Student: The target is a TfoX N-terminal domain protein from Prevotellaceae: MACSLDFIEFVSSQIAAAGTVRYRKMFGDYMVYVDEKPVIIVCDNIPYVKEHEAIKSMMLSAERGFPYEGAKEHYVLDISRSDFAVRVVKVLAEVLPYPKSRKKNK

The starting nanobody, numbered sequentially, is: QVQLVESGGGLVQAGGSLRLSCAASGFTSSILTIAWFRRAPGKEREFVAAIMWSSDSTFYTDSVKGRFTISRDHAKNTVSLQMNSLRPEDTAVYYCATTLKEELQFYWGQGTRVTVSA

Backbone model:
């Protein structure tokens, strides 16, 4: 149902080598950022990454799922493979756009 | 300096048990997690188990759930990995690692070898 803060801290530790990690709570889910790029959405303690051509060849065997109702299909990121997860999120941080600015967000 | 010292590795028959320990010292800030990783010959290092220092919440990779238990010794800055029902595929060098609250990167121990014979 909802994510635990402990799990988000665990996810963050697994990808810490990828860059500057932070996270933000979003209605019971969390968005995890690397270098201010939104790389992982965590829902029900399941870490998802957006489907993207830049990581397609890396994610050929990955499970897929929907992080929430109405979302596009995402890859499930195997966070237990820390070195692999770092490689995936580094690529995503390079190719994803910065999030759209809202008046109060930097 | 942060130092992590693993102990408890060795040779054990399949079905047996081992208890690994990780003694952590030299912290400049609060520990966030202590974790165990392992590297089997010819494979990438993989996560095994972690304990969150403030809450004692635990996380395990699927292949060890129900067989391994991570715990901390509240009297000492030590973390243990109780490994039961060992299998040959558990053979690896096991590494203790820590993440500090203000530095989200792992500090690693030197590793302790575990060999599980058929």
């Amino acid at each position: 149902m909802a994510c635990s803060l402990d799990f988000i801290e665990f996810v963050s530790s697994q990808i810490a080598a990828a860059g500057t990690v932070r996270y933000r709570k979003m209605f019971g889910d969390y968005m995890v950022y690397v270098d201010e790029k939104p790389v992982i959405i965590v829902c029900d303690n399941i870490p998802y990454v957006k489907e993207h051509e830049a990581i397609k060849s890396m994610m050929l065997s990955a499970e897929r799922g929907f992080p929430y109702e109405g979302a596009k299909e995402h890859y499930v990121l195997d966070i237990s493979r820390s070195d692999f997860a770092v490689r995936v999120v580094k690529v995503l941080a390079e190719v994803l756009p910065y999030p759209k600015s809202r008046k109060k967000n930097k | 300096q942060v130092q992590l010292v693993e102990s408890g590795g060795g040779l054990v028959q399949a079905g047996g048990s081992l208890r690994l320990s990780c003694a952590a010292s030299g912290f400049t800030s609060s520990i966030l997690t202590i974790a165990w990783f392992r590297r089997a010959p010819g494979k990438e290092r993989e996560f095994v188990a972690a304990i969150m220092w403030s809450s004692d919440s635990t996380f395990y990779t699927d292949s060890v759930k129900g067989r391994f238990t991570i715990s901390r010794d509240h009297a000492k800055n030590t973390v243990s990995l109780q490994m039961n029902s060992l299998r040959p595929e558990d053979t690896a060098v096991y590494y203790c690692a820590t993440t500090l609250k203000e530095e989200l990167q792992f500090y690693w121990g030197q590793g302790t070898r575990v060999t599980v014979s058929a």

Tutor: All structures and binding effects here are computed estimates that experiments would have to confirm.

Student: Would M52→K + T99→V leave the nanobody binding any differently?

Tutor: Yes, more weakly, by prediction. The binder's M52 in CDR2 rests against target D6, and its T99 in CDR3 against target S13. Lysine could in principle pair with the aspartate, but no reliable pose emerges, and neither swap can be blamed alone.

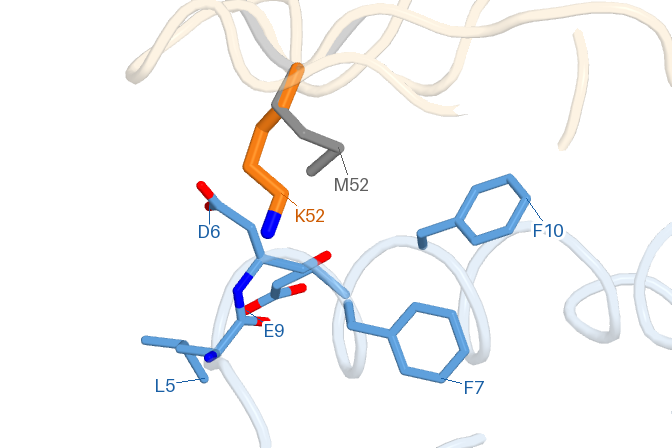
M52→K overlaid on the earlier pose near target D6, E9 and F10, with the old side chain gray, the new orange and target residues blue. In every panel, a dashed line is a polar contact in that particular model; the discussion ignores those that don't recur across predictions.

Student: Does A50→G + F59→L make it a weaker binder?

Tutor: Yes, it is predicted to be weaker. Both CDR2 residues touch target F10, and F59 also covers target D6 and F7. The variant has no dependable pose; smaller side chains may leave that aromatic patch poorly covered.

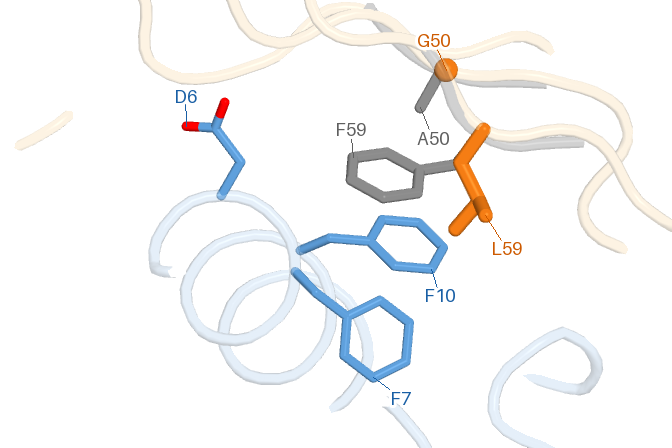
A50→G + F59→L overlaid on the earlier pose beside target D6, F7 and F10.

Student: Would you keep F106→R or drop it?

Tutor: Keep it; predicted binding improves greatly. In CDR3, phenylalanine lies against target S13, whereas arginine hydrogen-bonds to that residue's backbone. A long hydrogen-bond donor seems to suit this spot better than a ring. This becomes the working design.

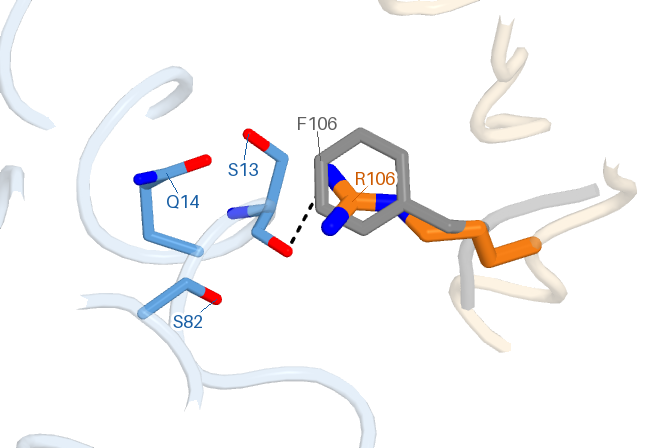
F106→R beside target S13, Q14 and S82.

Student: If T99→I + L104→N were built, would it beat the working design?

Tutor: Probably not; it is expected to fall short. Isoleucine still meets target S13, as threonine does. But CDR3's L104 nestles against target S12 and V21, while asparagine only grazes target A16, A17 and G19. Lost hydrophobic packing is a plausible cost.

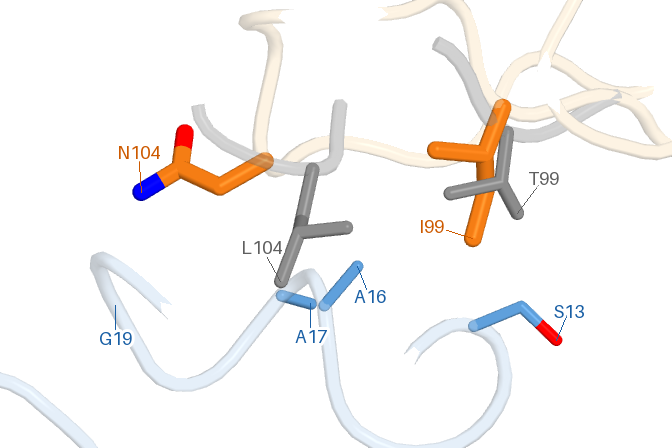
T99→I + L104→N near target S13, A16, A17 and G19, with the old binder overlaid on the new pose.

Student: Would L104→V + R106→T change binding?

Tutor: Yes, modelled binding weakens. Valine sits against target G19 and T20 instead of S12 and V21, and threonine loses the backbone hydrogen bond, just brushing target A16. Both may be too short. Elsewhere, binder T33 gains contact with target S13, while binder M52 leaves target D6.

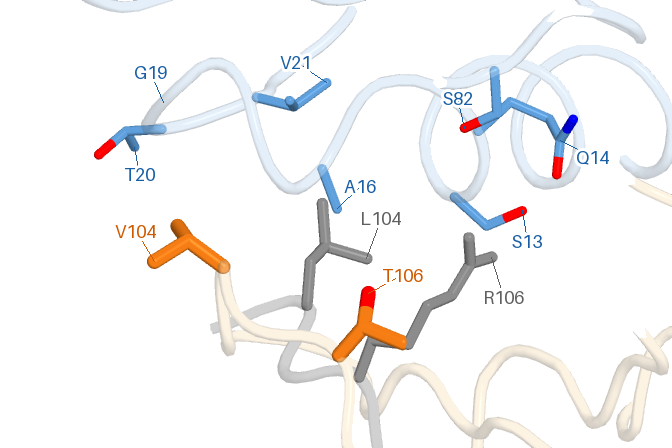
L104→V + R106→T near target S13, A16, G19, T20 and V21.

Student: Can you tell me whether Q105→K + R106→K weakens it?

Tutor: It does, in the prediction. Neither residue at binder position 105 engages the target steadily, and K106 retains the bond to target S13's backbone, so the contacts don't explain the decline.

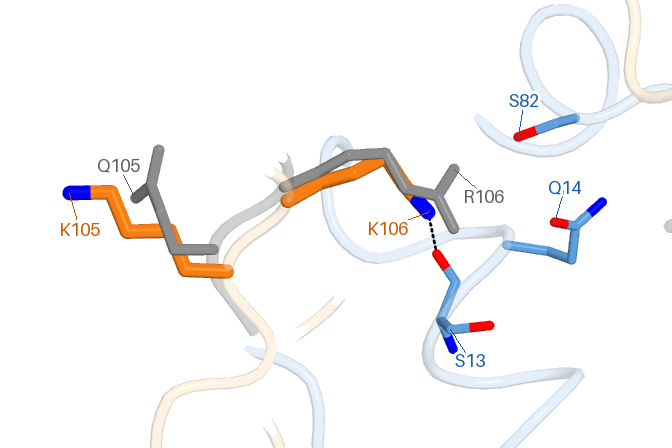
Q105→K + R106→K near target S13, Q14 and S82.

Student: Should F59→V + R106→D stay or go?

Tutor: Drop it; predicted binding suffers badly, with no convincing pose. Valine removes the ring covering target D6, F7 and F10, and aspartate cannot donate arginine's hydrogen bond to target S13. Either loss could matter.

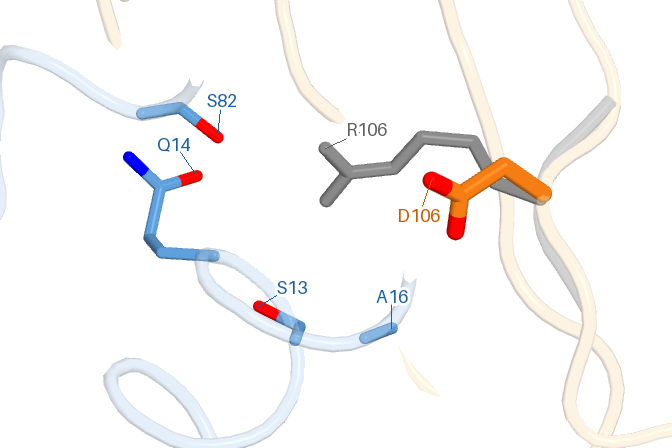
R106→D overlaid on the earlier pose near target S13, Q14, A16 and S82.

Student: Would a design with E102→G beat the working design?

Tutor: Probably not; it is predicted to fall far short. This CDR3 position makes no steady target contact before or after, yet the salt bridge from binder R45 to target D83 disappears. Glycine may loosen the loop and disturb the interface indirectly.

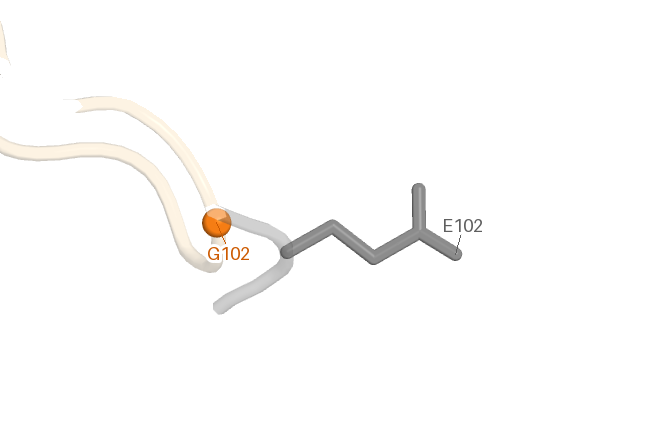
E102→G, with no target residue close enough to draw.

Student: Would L32→H + M52→W bind any differently?

Tutor: Yes, far more weakly, as modelled. In the working design, CDR1's L32 leans on target E9, and M52 on target D6, E9 and F10. The bulky rings may fit poorly, though without a trustworthy pose that is conjecture.

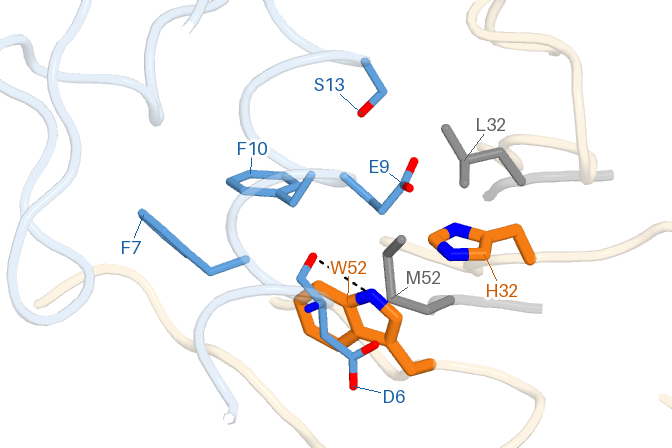
L32→H + M52→W near target D6, E9, F10 and S13.

Student: I wonder whether L32→G makes a weaker binder.

Tutor: Yes, much weaker by prediction. Glycine gives up the contact with target E9, and binder T99 also loses its packing against target S13. Leucine probably both covers the glutamate's carbon stem and supports neighboring contacts.

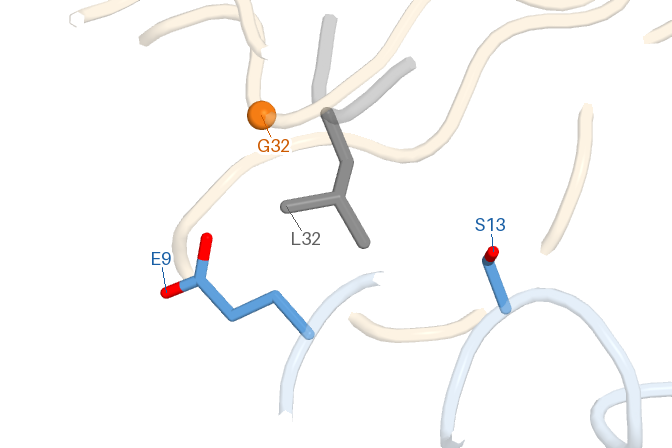
L32→G beside target E9 and S13.

Student: Would you keep L32→N?

Tutor: Drop it; computed binding falls sharply, and the binder cannot be placed reliably. Asparagine is near leucine's size but polar, which suggests that bulk alone is not enough against target E9.

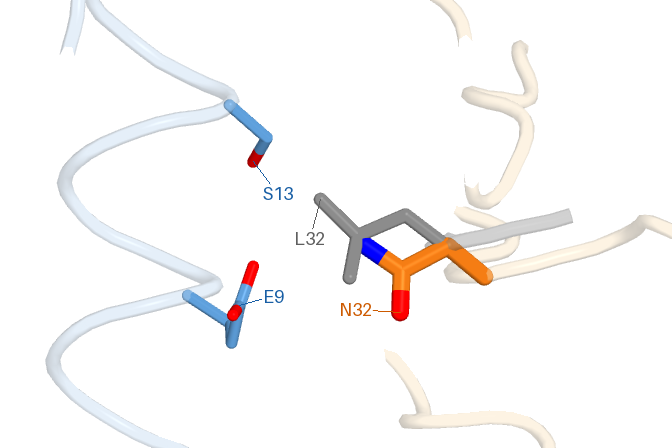
L32→N beside target E9 and S13.

Student: Assuming A50→D were built, would it come out ahead?

Tutor: Probably not; it is expected to trail far behind. Alanine fits against target F10, whereas aspartate forms a salt bridge with target R87 in a different pose. Burying a charge against the ring is probably costly, and a new salt bridge need not mean a better interface.

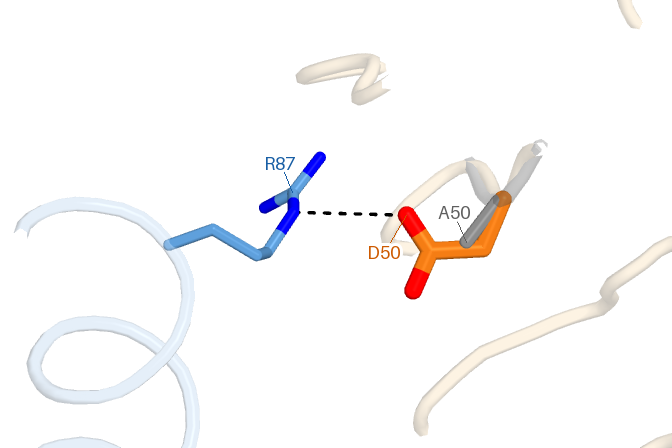
A50→D beside target R87, with the old binder overlaid on the new pose.

Student: Would F59→P alter binding?

Tutor: Yes, predicted binding is far weaker, with no credible pose. Proline takes the ring away from target D6, F7 and F10 and may distort the binder's backbone. The designs containing leucine or valine here also fit a preference for phenylalanine.

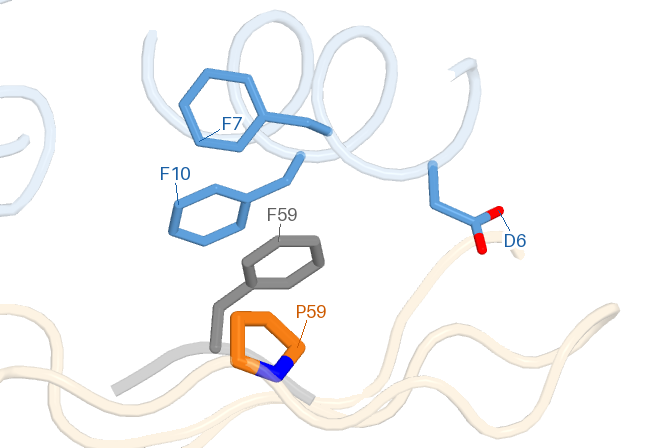
F59→P beside target D6, F7 and F10.

Student: Is the binder weaker with S55→N?

Tutor: Yes, much weaker, as computed. Asparagine preserves this CDR2 position's hydrogen bond to target D6, and binder R106 gains one to target Q14, but binder M52 loses its contact with D6. The larger side chain may crowd that cluster, though the contacts hardly explain so large a drop.

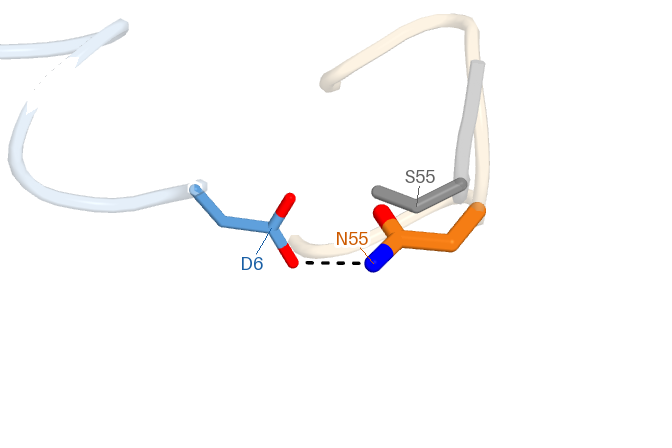
S55→N beside target D6.

Student: Keep or drop M52→Y + S54→H?

Tutor: Drop it; expected binding suffers heavily, and the pose is uncertain. Binder S54 has no steady contact to lose, while M52 lies across target D6, E9 and F10. Flexible, nonpolar methionine may fit better than tyrosine, tryptophan or lysine, but each of those comes with a second swap.

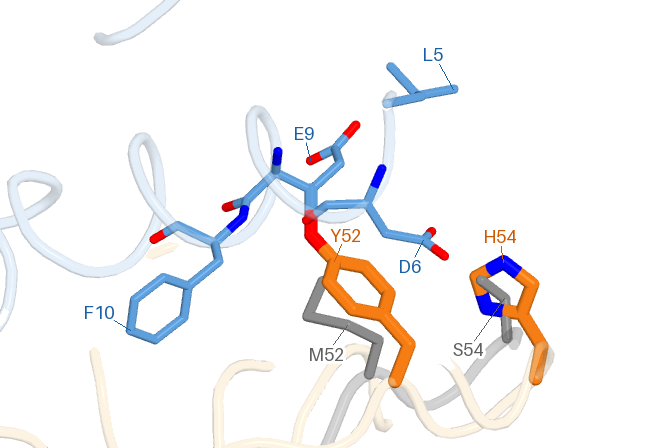
M52→Y + S54→H near target L5, D6, E9 and F10.

Student: If built, would T33→L + D56→G beat the working design?

Tutor: Most likely, yes, by a wide predicted margin. In CDR1, T33 only skims target S13, whereas leucine packs against both F10 and S13. Binder T99 gains a hydrogen bond to S13, and R106 trades its bond with that residue's backbone for one to the side chain. Binder M52 loses contact with target E9, and position 56 has no steady contact either way. Better hydrophobic cover of F10 is a likely explanation, but glycine could also help CDR2 settle. Both swaps join the working design.

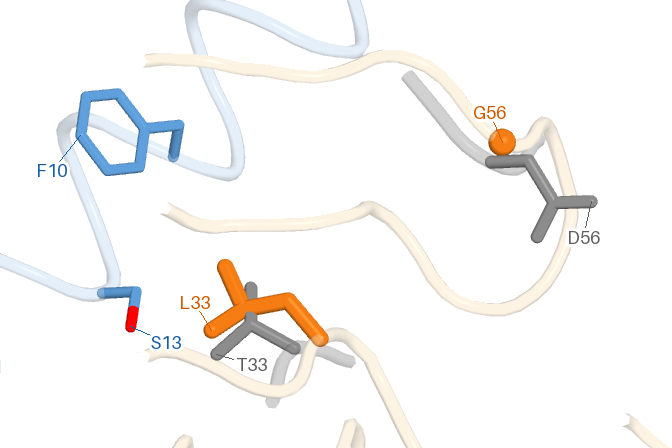
T33→L + D56→G with target F10 and S13.

Student: Would L32→I + S57→N bind differently from that design?

Tutor: Yes, more weakly, according to the prediction. Isoleucine still touches target E9. Asparagine keeps serine's hydrogen bond to target D6 but not its packing. Binder R106 adds bonds to target Q14 and the S13 backbone, while binder L104 loses target A16. The extra hydrogen bonds apparently don't compensate for a looser fit.

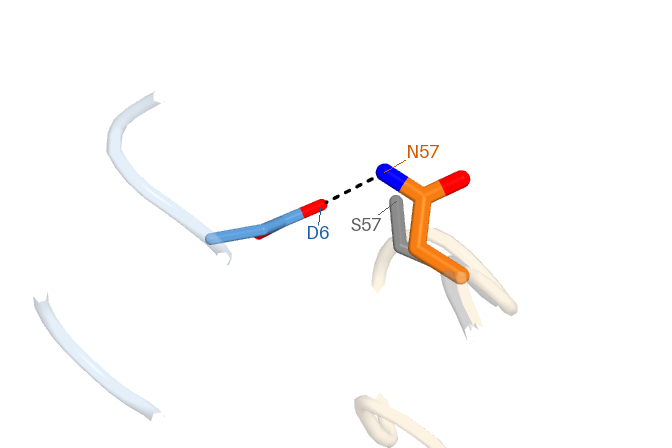
S57→N beside target D6.

Student: Which design is best overall?

Tutor: The one carrying T33→L + D56→G + F106→R, predicted to bind far better than the start, with a confidently modelled interface: QVQLVESGGGLVQAGGSLRLSCAASGFTSSILLIAWFRRAPGKEREFVAAIMWSSGSTFYTDSVKGRFTISRDHAKNTVSLQMNSLRPEDTAVYYCATTLKEELQRYWGQGTRVTVSA

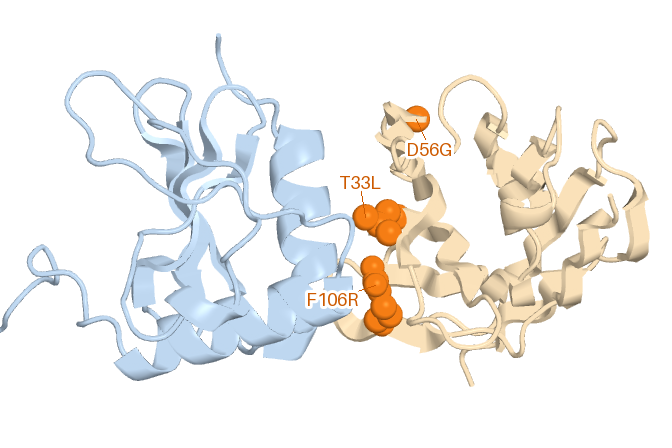
The final complex, target pale blue and binder pale orange, with orange spheres marking the changed side chains of T33→L + D56→G + F106→R.

Student: What does this target want from a binder?

Tutor: The predictions favor hydrophobic cover over the target's helical F10, supplied by binder L33, F47, a small A50 and an aromatic F59. Target D6 suits compact hydrogen-bonding serines at binder positions 55 and 57, with M52 alongside. Leucine is favored at 32 against target E9, and apparently at 104 against target S12, A16 and V21. Target S13 takes hydrogen bonds from binder T99 and R106, while the framework's E44 and R45 form salt bridges with target R87 and D83, respectively.

They disfavor aspartate at binder position 50, proline at 59, asparagine at 55, a tiny or polar residue at 32, and glycine at 102. Paired swaps also caution, less firmly, against rings or lysine at 52 and against replacing the arginine at 106.